# Fitting a minibinder to an ester cyclase

The binder covered a largely hydrophobic surface of an ester cyclase from the Terrabacteria group, made up of a short helix, the strand leading into it and several loops. The binder, a 93-residue miniprotein, met this surface with two helices.

Target sequence: MAGNESRNKETVRRFYEEVANQGRLELIDEMAVPDHVEHNPFPQQSQGAEGLKQRVTMVRAAFNPRFTIEHLIAEGDQVAVMWSNRGTHVGDWFGFAPTGKEINTHGVDIHLLRDGRLAEHWDVVDLLDFLTKVGVLPTPPATARSQR

Starting binder: SEEDEEEVVNANFNELVMGLLGAMVEIDQGVEDVDVDMEYDEKTNELKVYISVGGKTIIYTMIIQSELEYEYLYHLVERVKKKREEKKRKKKQ

Computed backbone of the complex, before any changes:
């Protein structure tokens, strides 16, 4: 029980540090189950561990990310991660040409693990902030009522 | 091949954005039957975004919690429409 949570945290920590940040996608074959389930897929992202590789590839190609784990909480077979990501918009993002702008995005991921391997994934991303910083959406006016 | 069908999805901001990005990808891949539209009810703050692909329509519904959410979604819907118009003009050749 406590040992499972420590192991699960370590798997999740390695995913961000070694896979997302360093691009060691081959590690997904040992870190994730083949039938991995994505609950918040990107457009045209496949399911399974291959889909997870595809997702990481897309993010890395578009943003050259640097994830920092801000908080890491485990309970049972679930691990919640509050993260920040510093990157640069250097590649295509679903039809948006690279802007060269720096990003600093935040989000929370929930991973369900099975026998110490990533099995399911959910996320909530501060997408408004991200889209504003990459210039997809306009910077909000400083005097707008909704900004107060 | 299918009859026109509609599905209603109660969505949050991120889910609606992903639906619109999906429509952009379909248009880029040459799918011709992609249309989007939106309706906003100021009395209820309910936004409806209609995304039609290949005769199937998904109606995303969302309660707007800020003007910024509305402005982002409006802008993104307009970009999808513009992409659709550009593809139609190029096909004319």
């Amino acid at each position: 029980m406590a040992g499972n949570e420590s192991r699960n945290k370590e798997t999740v920590r390695r995913f961000y540090e070694e896979v997302a940040n360093q691009g060691r996608l081959e590690l997904i074959d040992e870190m994730a189950v083949p039938d991995h389930v994505e609950h918040n897929p990107f457009p045209q992202q496949s399911q399974g561990a291959e889909g997870l590789k595809q997702r990481v590839t897309m993010v890395r190609a578009a943003f050259n990310p640097r994830f920092t784990i801000e908080h890491l909480i485990a309970e049972g077979d679930q691990v919640a991660v509050m993260w920040s990501n510093r990157g640069t918009h250097v590649g295509d993002w679903f039809g948006f040409a690279p802007t060269g702008k720096e990003i600093n995005t935040h989000g929370v991921d929930i991973h369900l693990l099975r026998d110490g391997r990533l099995a399911e994934h959910w996320d909530v991303v501060d997408l408004l902030d991200f889209l504003t910083k990459v210039g997809v959406l306009p910077t909000p006016p400083a005097t707008a009522r909704s900004q107060r | 091949s299918e009859e026109d069908e509609e599905e209603v999805v109660n969505a949050n901001f991120n889910e609606l954005v992903m639906g619109l990005l999906g429509a952009m990808v379909e248009i880029d891949q040459g799918v011709e039957d992609v249309d989007v539209d939106m309706e906003y009810d100021e009395k209820t703050n309910e936004l409806k975004v209609y995304i039609s692909v290949g005769g199937k329509t998904i109606i995303y519904t969302m309660i707007i919690q800020s003007e910024l959410e509305y402005e982002y979604l409006y802008h993104l819907v307009e970009r999808v429409k513009k992409k659709r118009e550009e593809k139609k003009r190029k096909k004319k050749q």

All structures and binding effects described here came from computation, not experiment. Each design was compared with the parent sequence, meaning the best binder up to that point. Mutations always refer to the binder.

## The target's strand and the loop after its helix

The first design combined N14Q, Y70F and E71L. On helix 1, N14 had hydrogen-bonded to the backbone of target V125 and rested against L127, while Y70 and E71 on helix 2 had no lasting contact. The variant showed improved predicted binding and became the parent sequence. Q14 kept those interactions, leaned on target V125 and added a hydrogen bond to D123. L71 grazed target L137, and F70 stayed clear. Glutamine's extra reach may have helped, though the mutations were not separated.

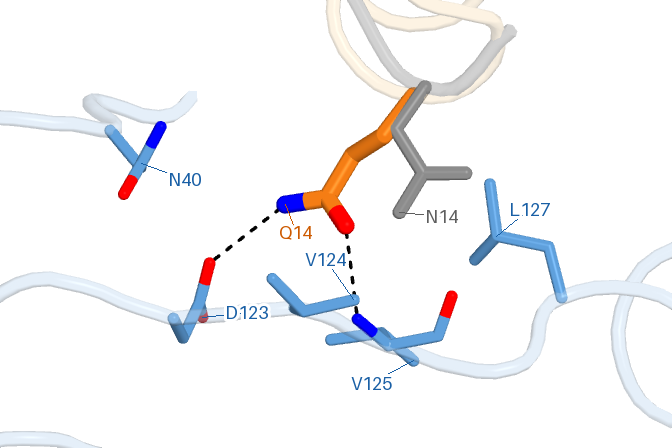
N14Q near target D123, V125 and L127, with the old side chain gray, the new one orange and target residues blue. Each close-up shows one of several predicted models, with close polar atoms joined by dashes; the text counts only contacts that most of the models share.

Next came H75G, at a helix 2 histidine that had lain against target L137 and P138. This binder was a stronger predicted hit and became the new parent sequence. G75 only brushed target V136, but binder M24 gained contact with target F96, and binder R79 bonded to the V134 backbone. Some helix 1 contacts were lost. Removing the ring may have let the target's loop settle more favorably against helix 2.

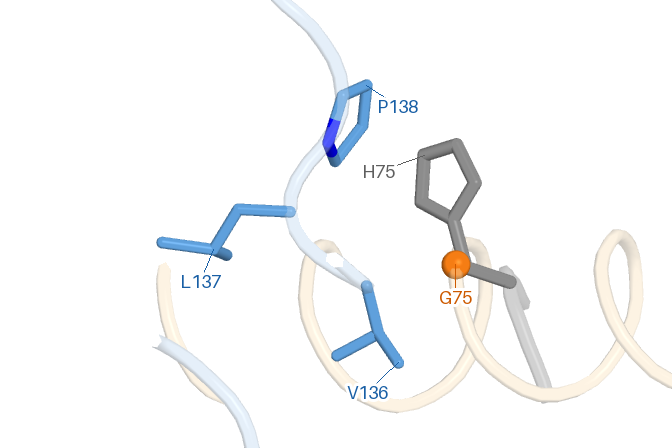
H75G beside target V136, L137 and P138.

L73V, R79A and K90E followed, all on helix 2. Only R79 had engaged the target, lying against F96 and hydrogen-bonding to the V134 and G135 backbone. The models suggested these mutations may render the binder less potent. A79 still touched F96 but could not make those bonds, the likeliest cost.

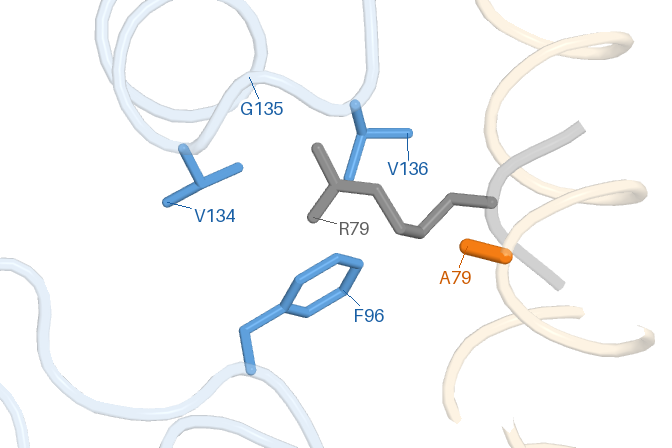
R79A with target F96, V134, G135 and V136.

## The aromatic loops and their neighbors

Another design carried V25L, D28S and L73V. On helix 1, V25 had sat against target Q44 and F94, and D28 near the like-charged D92; L73 had no stable contact. Predicted binding was essentially unchanged, so the parent sequence stayed. L25 kept the same partners, and S28 skimmed target G95. Removing the charge repulsion brought no evident benefit in this combination.

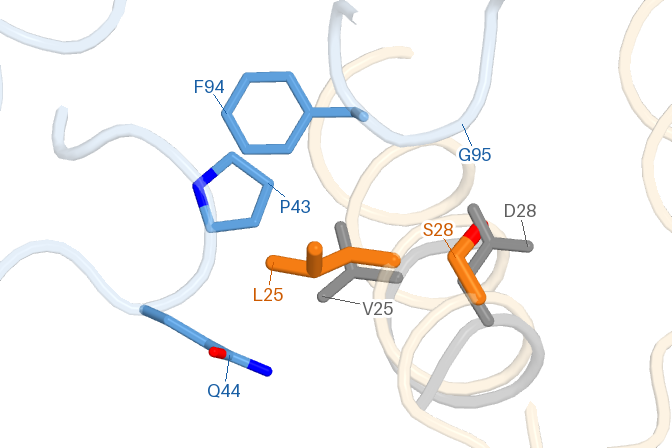
V25L and D28S near target Q44, F94 and G95.

Q14R, E26R and K83A altered the glutamine bonded to target D123 and V125, a glutamate grazing Q44, and a lysine bonded to the G95 backbone. The resulting binder was a far weaker predicted hit. It could not be placed reliably on the target. Arginine might seem a natural partner for D123, but it may have been too long for this site, and K83's bond was also forfeited.

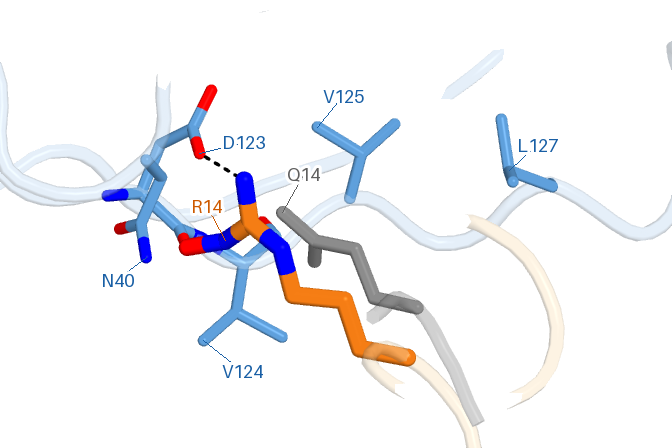
Q14R near target N40, D123 and V125.

G22R, Y72W and R79W came next. G22 had lightly touched target P43, Y72 had spanned L128, L131, T132, V136 and L137 and hydrogen-bonded to T132, and R79 had held the loop backbone. By prediction, the set may render the binder much less potent. No dependable complex emerged. Crowding from the added bulk was plausible, as was the loss of R79's bonds.

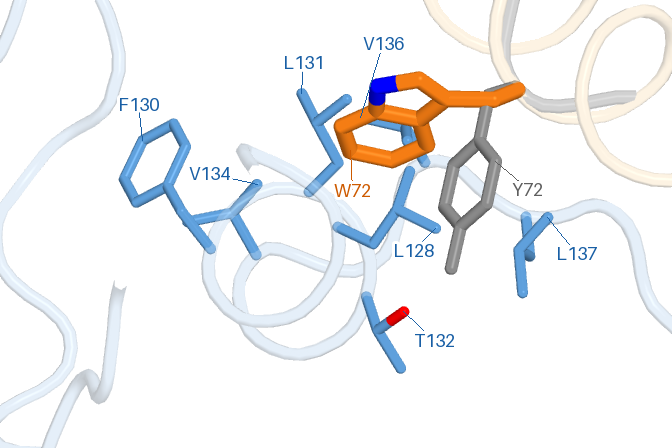
Y72W, laid onto the earlier design's pose, among target L128, L131, T132 and L137.

L21D, D28E and Q29N all fell on helix 1. L21 had nestled against target F94 and F96, D28 lay near D92, and Q29 hydrogen-bonded to Q44. This variant showed sharply reduced predicted binding, and its placement was uncertain. The main suspect was L21D, since burying a carboxylate against aromatic rings costs hydration and offers little in return.

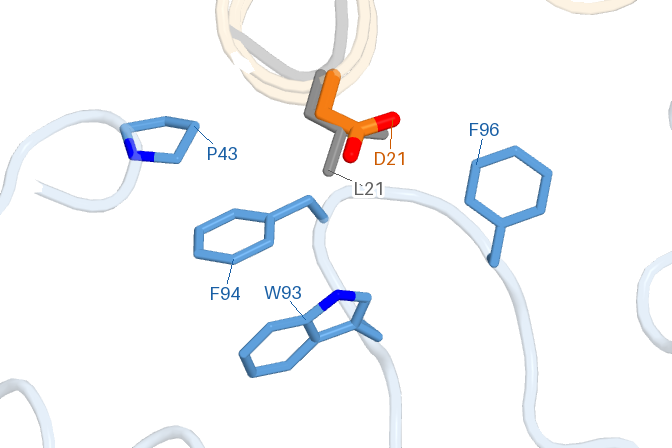
L21D, laid onto the earlier design's pose, near target F94 and F96.

The next design brought together L68A, L76F and R79H. L68 had grazed target L137, L76 had contacted F96, L131 and V136, and R79 had bonded to V134 and G135. It was a much weaker hit in the models. F76 kept leucine's partners and A68 lost contact, while H79 touched F96 and V136 without the backbone bonds. Binder V25 also lost target Q44. The missing bonds and a ring wedging the surfaces apart could both have contributed.

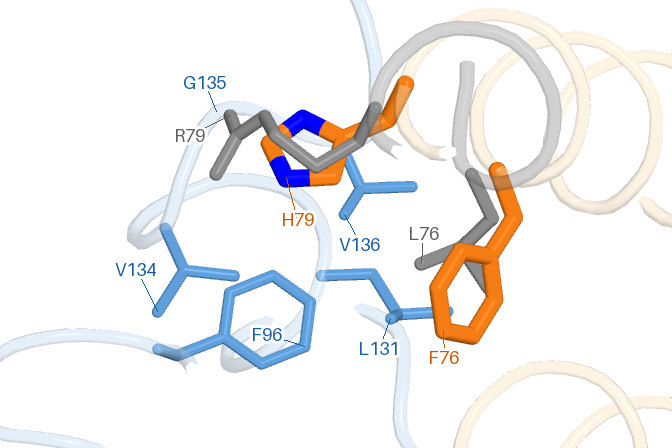
R79H and L76F with target F96, L131, V134, G135 and V136.

## Along helix 1, from the strand to Q44

Q14K, E26L and L71W replaced the partner of target D123 and V125, the glutamate skirting Q44, and a leucine now resting on P138. Computation indicated that they may render the binder far less potent. The complex was too uncertain to read contacts from. Lysine lacks glutamine's amide and tryptophan needs far more room than leucine, but neither could be singled out.

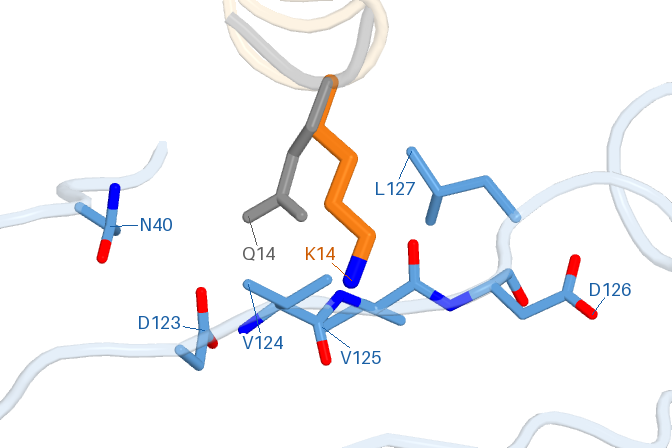
Q14K, laid onto the earlier design's pose, near target D123, V125 and L127.

V25F, E26T and R79I changed the valine against target Q44 and F94, its neighbor at the edge of Q44, and the arginine bonded to the loop backbone. The variant showed greatly reduced predicted binding, with no trustworthy arrangement. Isoleucine's side chain cannot donate hydrogen bonds, and phenylalanine may have overfilled position 25.

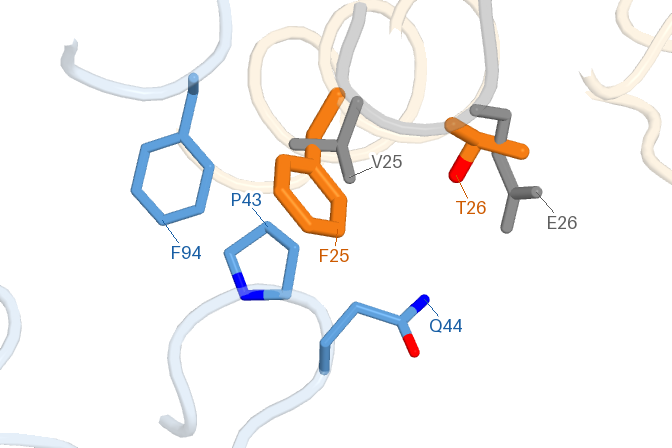
V25F and E26T near target P43, Q44 and F94.

Q14N, E26D and D35E each altered length while preserving chemistry. Q14 had reached target D123, V125 and L127, E26 had brushed Q44, and D35, on a binder strand, had no regular partner. This binder was a weaker predicted hit. N14 retained only the V125 backbone bond, while positions 26 and 35 behaved as before. That pointed to glutamine's reach as the useful feature.

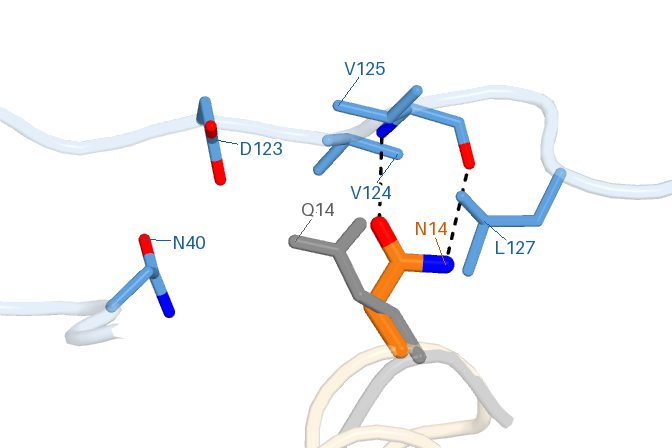
Q14N beside target D123, V125 and L127.

Q14R returned alongside M18V and L71F. Q14 had bonded to the target's strand, M18 had lain against F42, and L71 against P138. The predictions suggested these changes may render the binder much less potent. No reliable binding mode was found. A long cation at 14 again accompanied a large loss, although valine's shorter reach and poorer helix propensity could also have mattered.

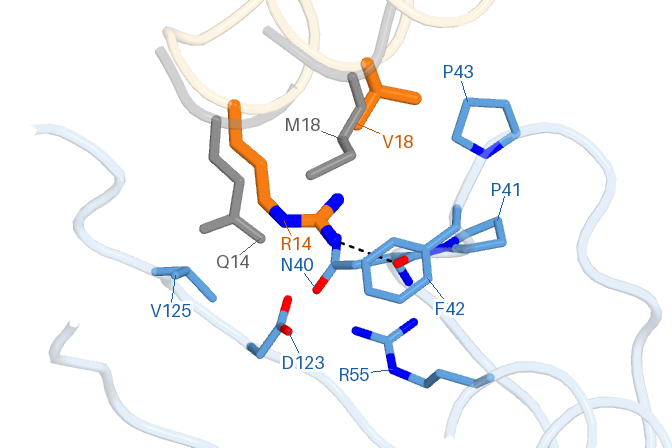
Q14R and M18V near target F42, P43, D123 and V125.

## The target's helix and the flanking loops

Y72A, made alone, removed the ring spanning target L128 through L137 and its hydrogen bond to T132. The variant showed roughly unchanged predicted binding and was not carried forward. A72 touched only L137, but binder L68 picked up target L128 and firmer contact with L137, perhaps compensating. A well-connected residue had proved dispensable in the model.

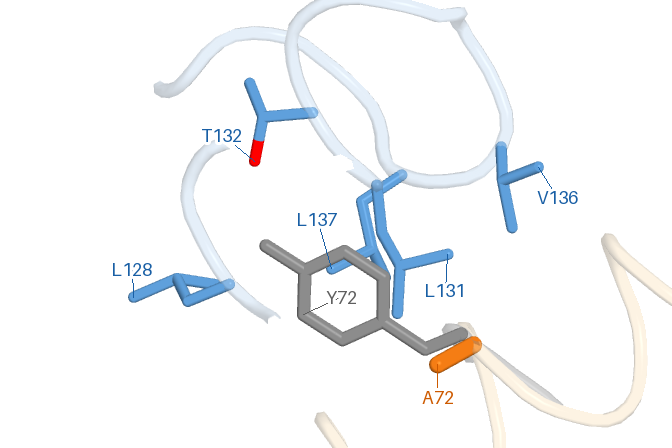
Y72A with target L128, L131, T132, V136 and L137.

Q14N, V17I and V25F modified the glutamine at the target's strand, the valine on L127, and the valine against Q44 and F94. The binder was predicted to be a far weaker hit. I17 and F25 kept their partners, but N14 merely skimmed target V124 and V125, and binder Q29 lost its bond to Q44. Larger side chains may have lifted helix 1, weakening polar contacts at both ends.

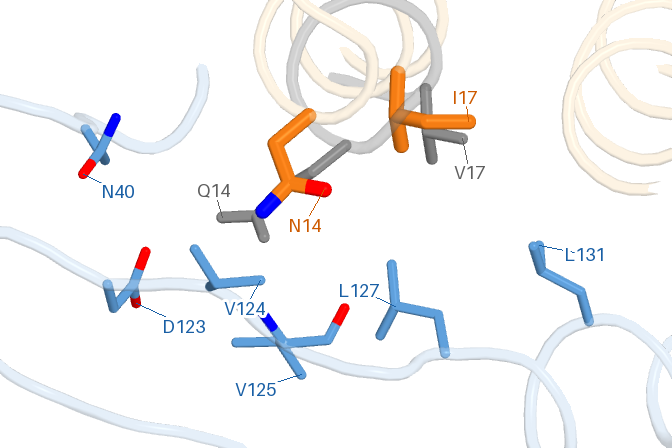
Q14N and V17I near target D123, V125, L127 and L131.

V25L was then tested alone at the valine contacting target Q44 and F94. The models indicated that it may leave the binder about equally potent, and the parent sequence was retained. L25 additionally reached target P43. The site apparently accepted a slightly larger aliphatic group without rewarding it.

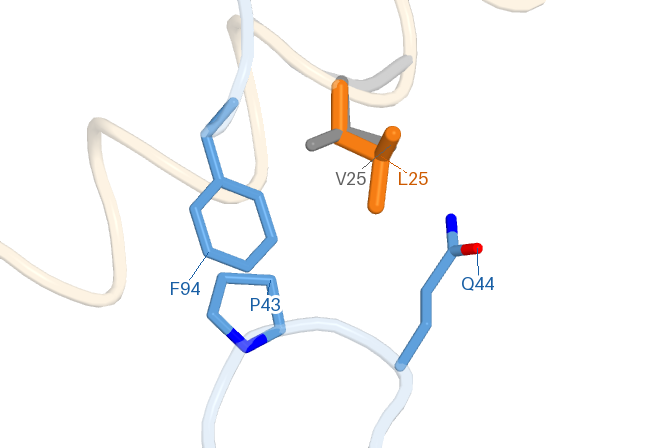
V25L with target P43, Q44 and F94.

R79A on its own removed the arginine that lay on target F96 and bonded to V134 and G135. This variant showed reduced predicted binding. A79 kept contact with F96 but lost the backbone bonds. The isolated mutation supported the idea that arginine's polar tip mattered, probably by holding the loop's carbonyl groups.

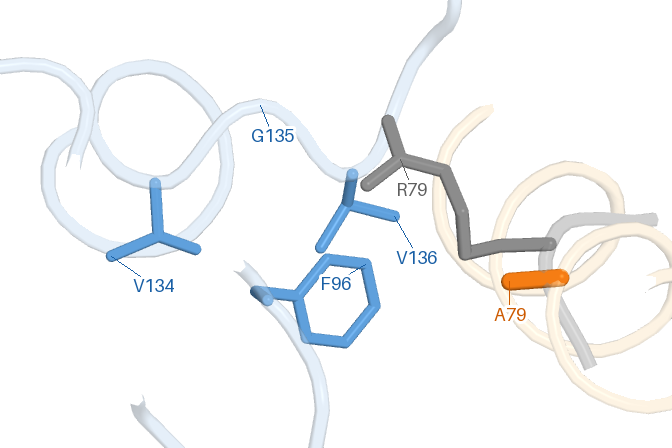
R79A beside target F96, V134 and G135.

M18L, E26A and R79P replaced the methionine on target F42, the glutamate brushing Q44, and that same arginine. This binder was a much weaker computed hit, with no credible placement. Besides giving up arginine's bonds, proline probably disrupted helix 2, so little could be learned about the other mutations.

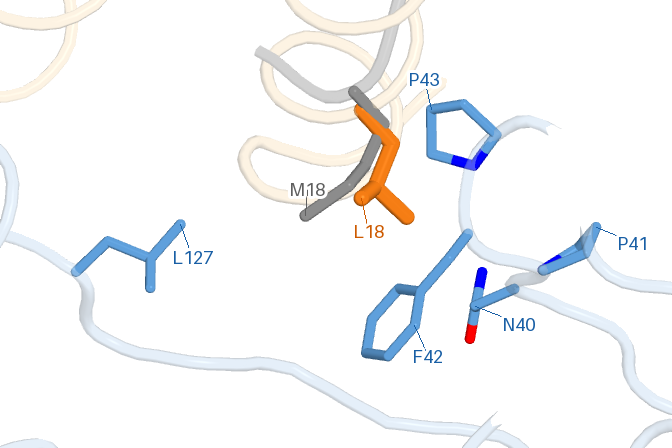
M18L near target P41, F42, P43 and L127.

L71Q put a polar amide in place of the leucine resting on target P138. By prediction, it may render the binder less potent. Q71 contacted target L137 instead, while binder M24 lost F96 and binder Y72 lost V136. Leucine likely suited the nonpolar proline ring better.

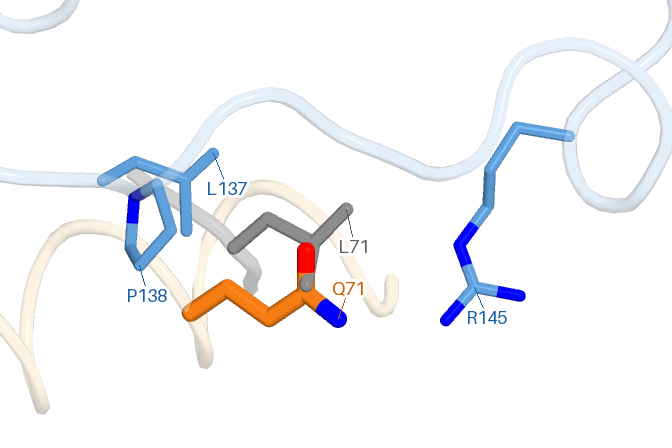
L71Q near target L137 and P138.

## The whole interface

The best design was the second, carrying N14Q, Y70F, E71L and H75G. Its predicted binding was far better than the starting binder's, and its interface was modelled with confidence.

Final binder: SEEDEEEVVNANFQELVMGLLGAMVEIDQGVEDVDVDMEYDEKTNELKVYISVGGKTIIYTMIIQSELEFLYLYGLVERVKKKREEKKRKKKQ

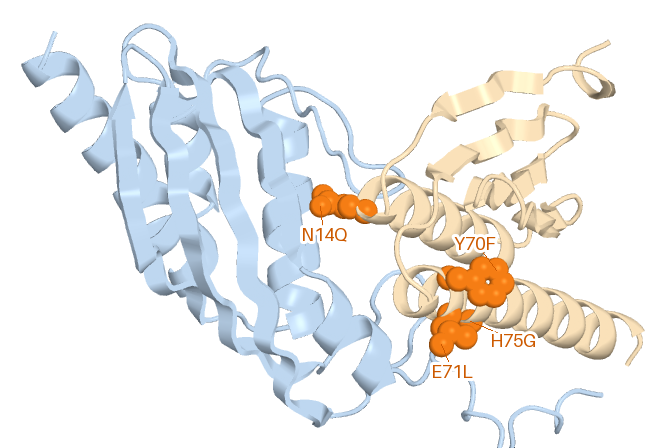
The final complex, with the target pale blue, the binder pale orange and side chains that differ from the start as orange spheres.

The predictions favored a hydrophobic face secured by well-placed hydrogen bonds. Single mutations gave the clearest evidence, all on helix 2: arginine at 79 for the target's V134 and G135 backbone, leucine over glutamine at 71 against P138, and glycine over histidine at 75. Position 72 tolerated alanine.

On helix 1, the models favored glutamine at 14, reaching target D123 and V125, and valine or leucine at 25, though the evidence for Q14 came only from combinations. Binder F13, V17, M18, L21, M24 and L76 supplied the nonpolar cover over target F42, F94, F96, L127, L128 and L131, with Q29 and K83 adding hydrogen bonds. None of these was tested alone.

The predictions argued against replacing R79 or, more tentatively, shortening Q14. Long cations at 14, an acid at 21 and new aromatic bulk at 25, 71, 72 or 76 also looked best avoided, although each appeared only alongside other mutations.